Reading a computed run of nanobody designs against the manganese transport regulator

The target is the manganese transport regulator, a bacterial protein.

Target, numbered sequentially as shown: MTGNKEDYLKIIYELGGESKKVSNKEIAEGLGISPPSVSEMVKKLLKEGYVEYTSYQGVSLTEAGLKEAMKIRKRHLLWEVFLAEKLGYDIEDIHEEAEKLEHITSPKLEEHLDRFLNYPEFCPHGSRIRFKEEEN

Starting nanobody, also numbered sequentially rather than by an antibody scheme: QVQLVESGGGLVQAGGSLRLSCGASGTLVSSAGMGWYRQASGKQRELVASIIVSGLTKYADSVKGRFTISRDNAKNTVYLQMNSLKPEDTAVYYCKAITSNFVGPDDYWGQGTQVTVSS

Computed backbone of the complex, before any changes:
Amino acid sequence: MTGNKEDYLKIIYELGGESKKVSNKEIAEGLGISPPSVSEMVKKLLKEGYVEYTSYQGVSLTEAGLKEAMKIRKRHLLWEVFLAEKLGYDIEDIHEEAEKLEHITSPKLEEHLDRFLNYPEFCPHGSRIRFKEEEN
Amino acid sequence: QVQLVESGGGLVQAGGSLRLSCGASGTLVSSAGMGWYRQASGKQRELVASIIVSGLTKYADSVKGRFTISRDNAKNTVYLQMNSLKPEDTAVYYCKAITSNFVGPDDYWGQGTQVTVSS
């Protein structure tokens, strides 16, 4: 999945797209881009099965879209912990760097990073890294 | 809404001590990145001390060993204990809260409290 698609899944999740419909206008505002650009990407995400579209209401994440959003979220937050606690980044600088690293993090790197950090529960800014995984 | 209110500033002689307080509302200090910044007249605002959610603290080199950041979760308050004060510590001191969302942090600032260290 490309970093641009990942950014869309991130914002849809943050806007509550796991449980509600998110409008293209809300996505555009959250990403700081034009509504036509959002419409084009939403069509791609729909075709790939990451979102569901409801006329006049917007999009929500499918199970596949949620899985991808949560994966990228975890990578972002693990990098925040690493940058703050191991590299000594100032708290206001860690988000921007983590945002670059999240898109190039392999599953293998994620697993090694998580283990190296001893499976942190929270990021430096208070977001929970781990949720109880759903069964069935 | 997140609000931060600093208190405890004032005039103190060199070598003296002050404790600054930052009372927070609208967020929990235990669930945010918290920092103290200062801005001397005619200078850029600089980070003095920070505490992240895990409790890890950081200090500017100029204040290490003299200043201590701490938090009291029950009072939802962050403190800056300033010991062995020097005239160079004279500045407006600001409290900052950084709360994260997935797409970017939200920054919240207090209005500041003046600290003046006389020689």
């Amino acid at each position: 999945m490309t970093g641009n698609k990942e950014d869309y899944l991130k914002i849809i999740y943050e806007l509550g797209g796991e449980s509600k419909k998110v409008s293209n206008k809300e996505i555009a505002e959250g990403l700081g881009i034009s509504p036509p650009s959002v419409s084009e990407m939403v069509k791609k995400l729909l075709k790939e099965g990451y979102v569901e579209y409801t006329s006049y209401q917007g999009v929500s994440l499918t199970e596949a879209g949620l899985k991808e959003a949560m994966k990228i979220r975890k990578r972002h937050l693990l990098w925040e912990v690493f940058l703050a606690e191991k590299l000594g980044y100032d708290i206001e600088d860690i988000h921007e760097e983590a945002e670059k690293l999240e898109h190039i993090t392999s599953p293998k790197l994620e697993e090694h990073l998580d283990r190296f950090l001893n499976y942190p529960e929270f990021c430096p800014h208070g977001s929970r890294i781990r949720f109880k995984e759903e069964e069935n | 809404q997140v609000q931060l209110v600093e208190s405890g500033g004032g005039l103190v002689q060199a070598g003296g001590s002050l404790r600054l307080s930052c009372g927070a509302s609208g967020t929990l200090v235990s669930s945010a990145g918290m920092g103290w910044y200062r801005q001397a007249s005619g200078k850029q605002r600089e980070l003095v001390a920070s505490i992240i959610v895990s409790g890890l603290t950081k200090y500017a080199d100029s204040v290490k060993g003299r200043f201590t950041i701490s938090r009291d979760n029950a009072k939802n308050t962050v403190y800056l204990q300033m010991n062995s004060l020097k005239p160079e510590d004279t500045a407006v001191y600001y409290c900052k809260a950084i709360t994260s969302n997935f797409v970017g942090p939200d920054d919240y600032w207090g209005q500041g409290t003046q600290v003046t260290v006389s020689s």

Every structure and every outcome below comes from a structure prediction model's view of the interface, and none has been tested by experiment.

The first design carried four replacements: S to I at position 31 in CDR1, I to L at position 52 and S to H at position 54 in CDR2, and F to H at position 102 in CDR3. In the starting nanobody, the baseline here, S31 lightly touched the target's H125 and G126, I52 packed against E85, I91 and P124, S54 hydrogen-bonded to E85, and F102 lay against K10, Y13, I72 and R73. The result was a large predicted loss, and the baseline stayed. The model no longer settled on a way for the binder to dock, so there were no new contacts to read and no way to say which replacement did the harm.

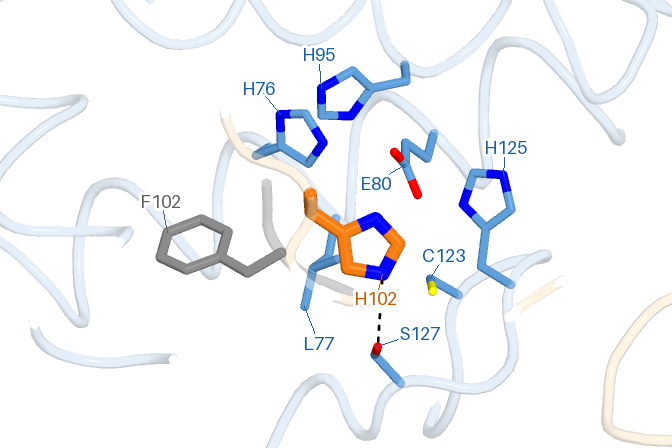
F to H at position 102, with the old side chain in gray, the new one in orange and the target's residues in blue, among them H76, E80, H95 and H125. Each close-up shows one of several predicted models, with close polar atoms joined by dashes; the discussion ignores those that don't recur across predictions.

The second design changed only CDR3: N to A at position 101, G to S at 104, P to I at 105 and D to R at 107. N101 had lightly touched the target's E14 and H95, G104 had brushed H95, P105 had packed on H95, and D107 had no lasting contact. This design was superior by the score, a plain gain, and all four replacements were carried forward. R107 now formed a salt bridge with the target's E92, S104 hydrogen-bonded to E14 through both side chain and backbone, and I105 reached H125 as well as H95. Exchanging an acid for a base beside E92 probably helped, though the four changes cannot be separated.

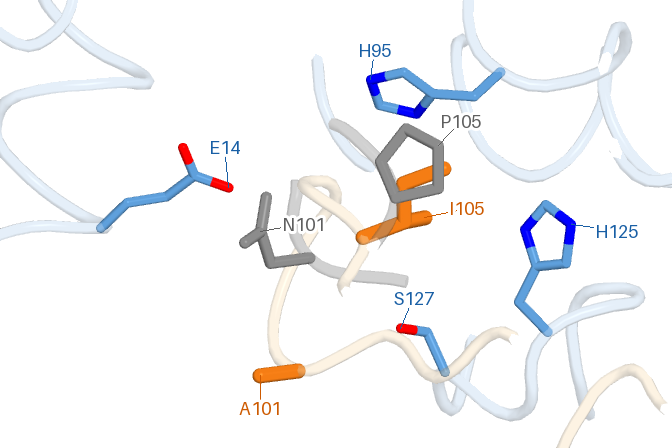
P to I at position 105 and N to A at position 101, with the target's E14, H95, H125 and S127.

Next came S to W at position 31, I to V at 52, F to Y at 102 and V to A at 103. In the new baseline I52 packed on the target's P124, while F102 covered K10, Y13, E14, M70 and R73, with backbone hydrogen bonds to R73 and S127. V103 packed on E14 and H76, and its backbone bonded to H95. The predicted loss was large, and the baseline held. Again no dependable docking emerged. The contacts do not explain why, least of all for Y102, which is still aromatic.

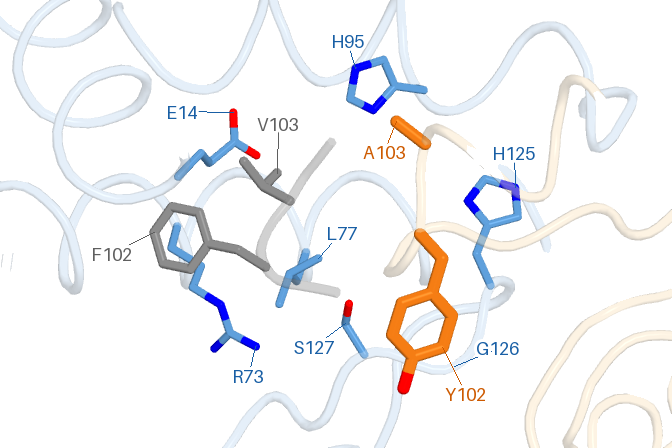
F to Y at position 102 and V to A at position 103, laid onto the earlier design's pose, with target residues including E14, R73, H95 and S127.

A smaller design paired I to V at position 52 with F to D at position 102, starting from the same contacts at both sites. It was inferior by the score, a plain loss, and was dropped. V52 still packed on the target's P124 and added I91, but D102 had no lasting contact. K96 of the binder also lost its salt bridge with E92. A likely reason is that a small acid could not replace the broad contact of phenylalanine, and it sat unfavorably near E14.

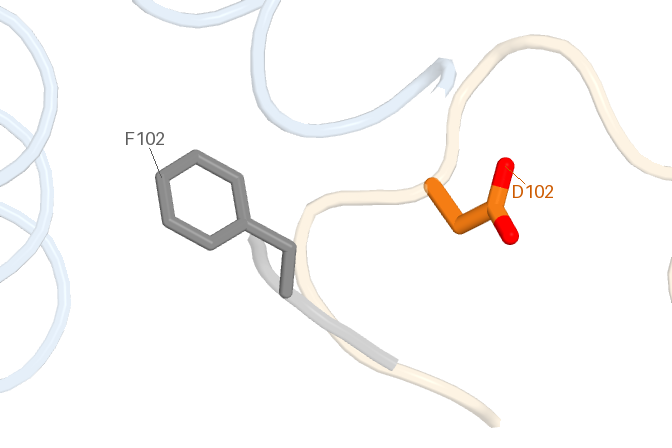
F to D at position 102, with the old binder laid onto the new pose; no target residue is close enough to be drawn.

Then M became F at position 34 in CDR1, where it only grazed the target's I91, and S became L at position 100 in CDR3. S100 had packed on H125, shared a backbone hydrogen bond with it, and bonded to S127 through both backbone and side chain. The score barely moved, so the baseline was kept. F34 still grazed I91, while L100 gave up the hydrogen bonds and packed on C123 and S127. Elsewhere K58 gained a salt bridge with D90, which may have offset part of that loss.

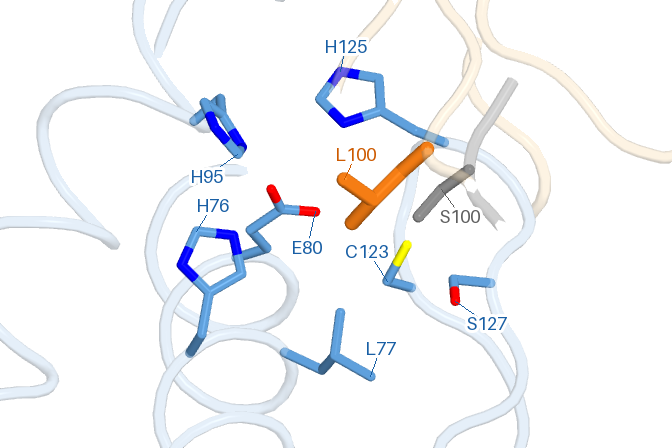
S to L at position 100, with target residues including H76, E80, H95, H125 and S127.

Four replacements followed: A to Y at position 32, S to G at 100, A to I at 101 and F to S at 102. A32 had lightly touched the target's P124 and H125, and A101 had lightly touched R73 and S127; S100 and F102 had the contacts already described. The design suffered a large predicted loss and was not kept. I101 packed on E14, but S102 had no lasting contact, and G100 kept only a backbone hydrogen bond, now to H95. Losing two contact-making side chains is a plausible cause, although the design changed four at once.

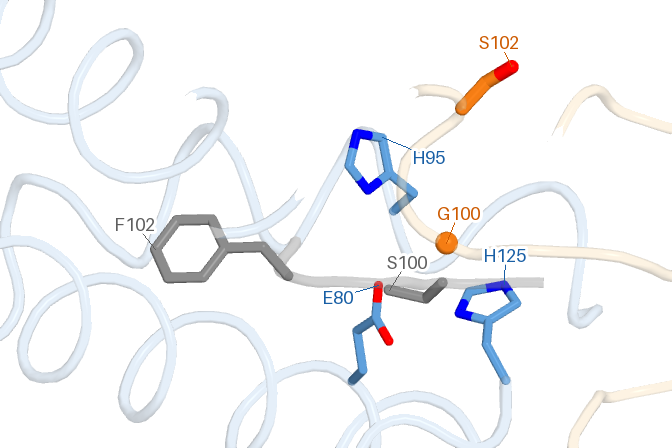
F to S at position 102 and S to G at position 100, with the old binder laid onto the new pose and the target's E80, H95 and H125.

The next design changed CDR2 alone: S to H at position 54, where S54 hydrogen-bonded to the target's E85, and K to T at position 58, where K58 bonded to the backbone of G88 and packed on Y89. It was far inferior by the score, and the baseline stood. H54 kept the hydrogen bond to E85, but T58 had no lasting contact. The shorter, uncharged threonine is therefore the likelier culprit, without being proven so.

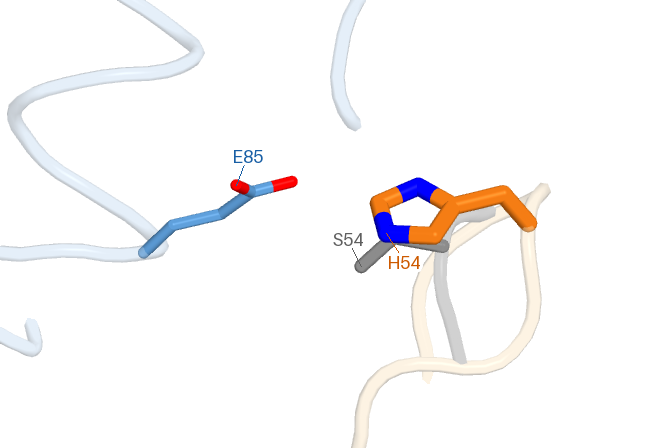
S to H at position 54, with the target's E85.

Position 52 was changed again, I to T, together with S to E at position 100. As before, I52 packed on the target's P124, and S100 held its hydrogen bonds to H125 and S127. The model gave a plain predicted gain, and both replacements were carried forward. T52 still packed on P124. E100 hydrogen-bonded to H76, H95 and H125 and packed on C123, H125 and S127, despite lying near the like-charged E80. An acid among three histidines is a sensible match and probably outweighed that repulsion.

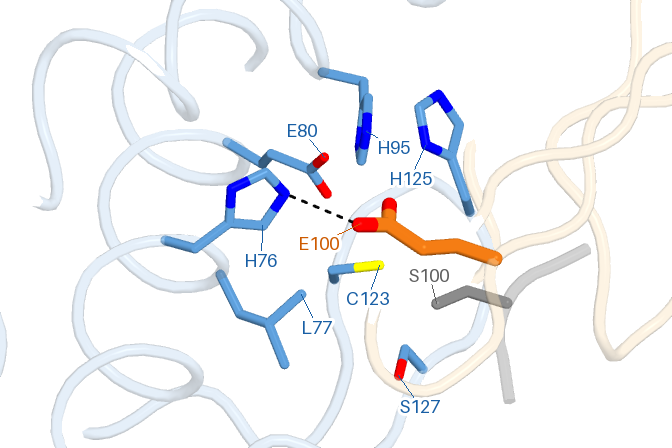
S to E at position 100, with target residues including H76, E80, H95 and H125.

With those changes in place, L became F at position 56 in CDR2, where it packed on the target's E85, and F became R at position 102. F102 now lay against K10, Y13, A69, M70 and R73, with a backbone hydrogen bond to E14. This design was superior by the score, again a plain gain, and both replacements were adopted. F56 still packed on E85. R102 formed a salt bridge with E18, packed on Y13 and E14, and hydrogen-bonded to the backbone of Y13. Its positive charge suits this acidic patch, which may account for much of the gain.

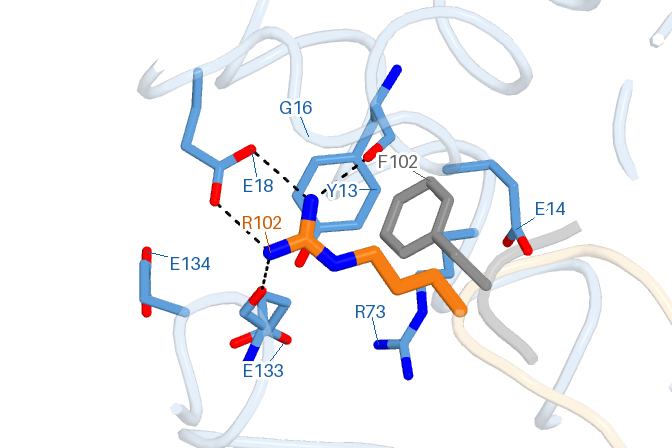
F to R at position 102, with target residues including Y13, E14, E18 and R73.

Two more basic residues were tried together: S to R at position 54, from a serine hydrogen-bonded to the target's E85, and S to K at position 104, from a serine bonded to E14 through side chain and backbone. The prediction was essentially unchanged, and the baseline remained. R54 made a salt bridge with E85 and packed on V81, P120 and F122, while K104 packed on E14 and kept the backbone bond. The contacts do not show why these additions brought no gain.

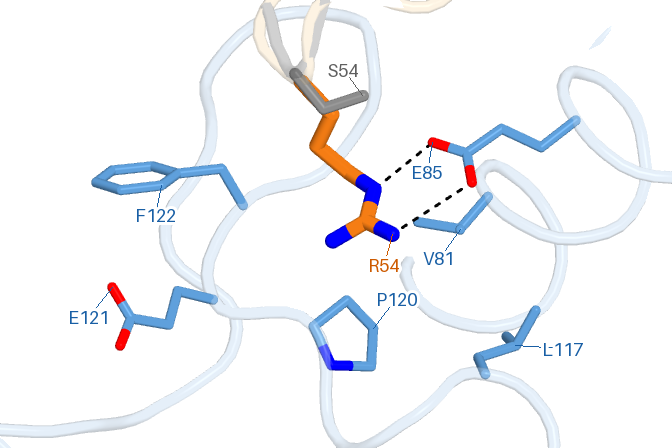
S to R at position 54, with target residues including V81, E85, P120 and F122.

The following design combined G to L at position 33 in CDR1, where the glycine lightly touched the target's I91, P124 and H125, with S to D at position 104. It showed a plain predicted loss and was set aside. L33 packed on all three of those residues, but D104 had no lasting contact. An acid facing E14 is probably repelled, though the larger residue at 33 may also have contributed.

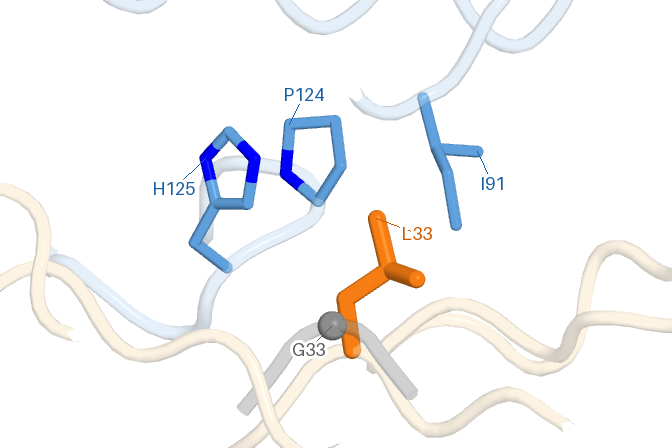
G to L at position 33, with the target's I91, P124 and H125.

CDR3 was next, with I to K at position 98 and R to T at position 102. I98 had packed on the target's I91, E92 and H125, and R102 held its salt bridge with E18 and its contacts with Y13 and E14. The outcome was a large predicted loss, and the baseline was retained. The model found no reliable docking, so the contacts cannot divide the blame between the two sites.

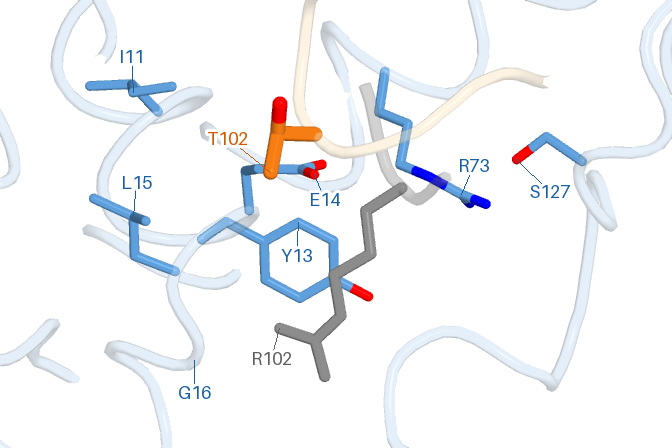
R to T at position 102, laid onto the earlier design's pose, with target residues including Y13, E14 and R73.

The same two positions then took different residues, I to T at 98 and R to N at 102, starting from the same contacts. This version was inferior by the score, a plain loss, and was not carried forward. T98 packed only on the target's H125 and N102 only on Y13, and neighboring V103 lost its contacts with E14. The uncharged asparagine cannot form the salt bridge with E18, which likely accounts for part of the drop.

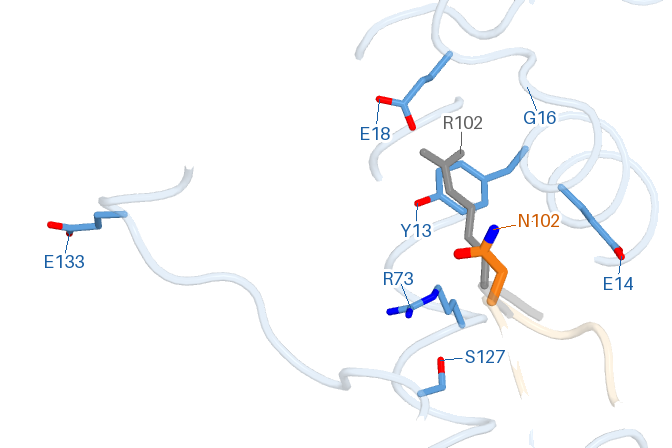
R to N at position 102, with target residues including Y13, E14, E18 and R73.

S to D at position 104 returned, this time with S to G at position 50 in CDR2, where S50 packed on the target's I91. The predicted loss was large, and the baseline stood. Neither G50 nor D104 had a lasting contact, and K96 lost its salt bridge with E92. Repulsion between D104 and E14 is again a reasonable suspicion, but the share owed to position 50 is unknown.

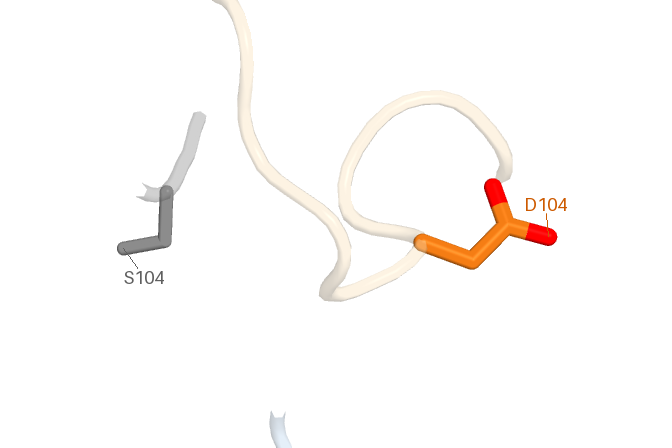
S to D at position 104, with the old binder laid onto the new pose; no target residue is close enough to be drawn.

Two lightly engaged sites came next: A to P at position 32, which brushed the target's P124 and H125, and I to T at position 51 in CDR2, which brushed I91. The score was practically level, so neither was adopted. Both new residues made the same light contacts as the old ones, which fits the flat result.

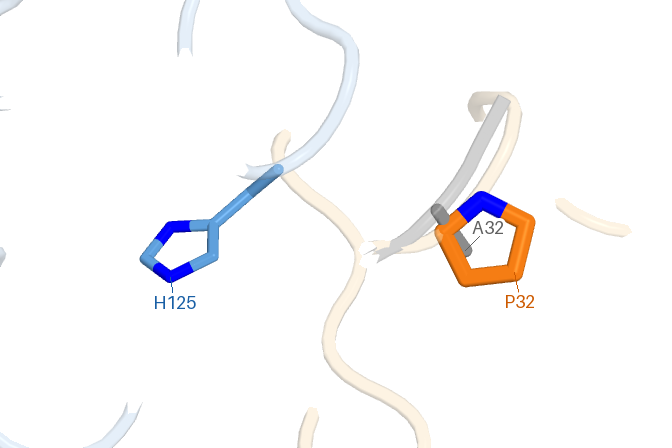
A to P at position 32, with the target's H125.

The last design paired S to T at position 31, lightly touching the target's H125 and G126, with V to R at position 53 in CDR2. V53 had packed on F122, P124, H125 and G126 and shared a backbone hydrogen bond with P124. There was no meaningful predicted change, and the baseline was kept. T31 behaved like S31. R53 kept the backbone bond and packed on F122 and G126, but S54 lost its bond to E85 and R107 its salt bridge with E96. The contacts alone would have suggested a loss, so they do not fully explain the tie.

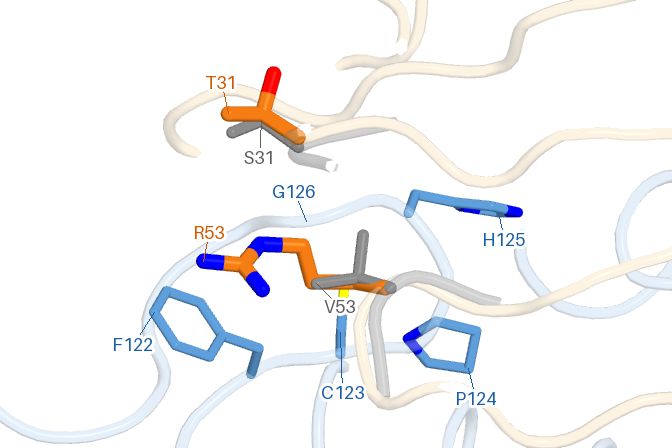
V to R at position 53 and S to T at position 31, with the target's F122, C123, P124, H125 and G126.

The overall best was therefore the design that brought in F56 and R102 on top of the earlier gains, a large predicted improvement over the start.

Final nanobody: QVQLVESGGGLVQAGGSLRLSCGASGTLVSSAGMGWYRQASGKQRELVASITVSGFTKYADSVKGRFTISRDNAKNTVYLQMNSLKPEDTAVYYCKAITEARVSIDRYWGQGTQVTVSS

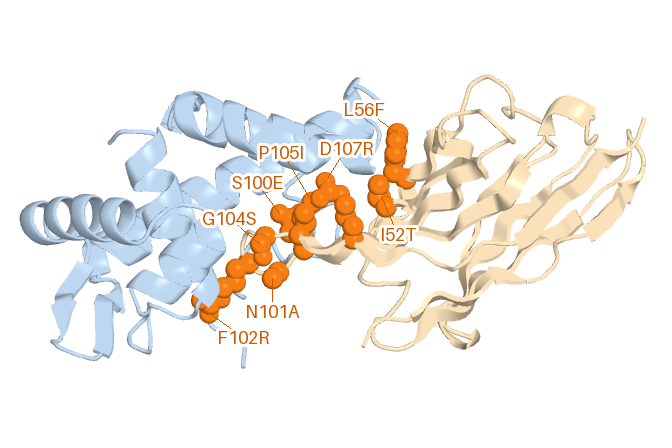
The whole final complex, with the target in pale blue, the binder in pale orange and the side chains that differ from the start as orange spheres.

What the predictions favor is a binder whose CDR3 matches charge to this target. Position 102 is best served by a long basic side chain near E14 and E18: arginine came with a gain, while H, Y, D, S, T and N all appeared in losing designs, always alongside other changes. Position 107 also suits arginine, facing E92 and E96. Position 100 favors an acid among H76, H95 and H125; leucine there was neutral and glycine came with a large loss. At 104, serine or lysine beside E14 is acceptable, whereas aspartate lost in both designs that used it.

The rest of the interface calls mainly for preservation. Position 98 appears to want a greasy side chain against I91, since K and T both came with losses. Lysine at 58, near G88, Y89 and D90, looks worth keeping, and so, less certainly, does serine at 50. Position 54 should stay in touch with E85, though arginine's salt bridge there added nothing by the score. Threonine at 52 and phenylalanine at 56 arrived with gains, but their own shares are unknown. Positions 32, 51 and 53 tolerated at least one replacement without benefit, so they offer little leverage. Above all, avoid placing acids against the target's glutamates, and avoid trading large contact-making side chains for small ones that reach nothing.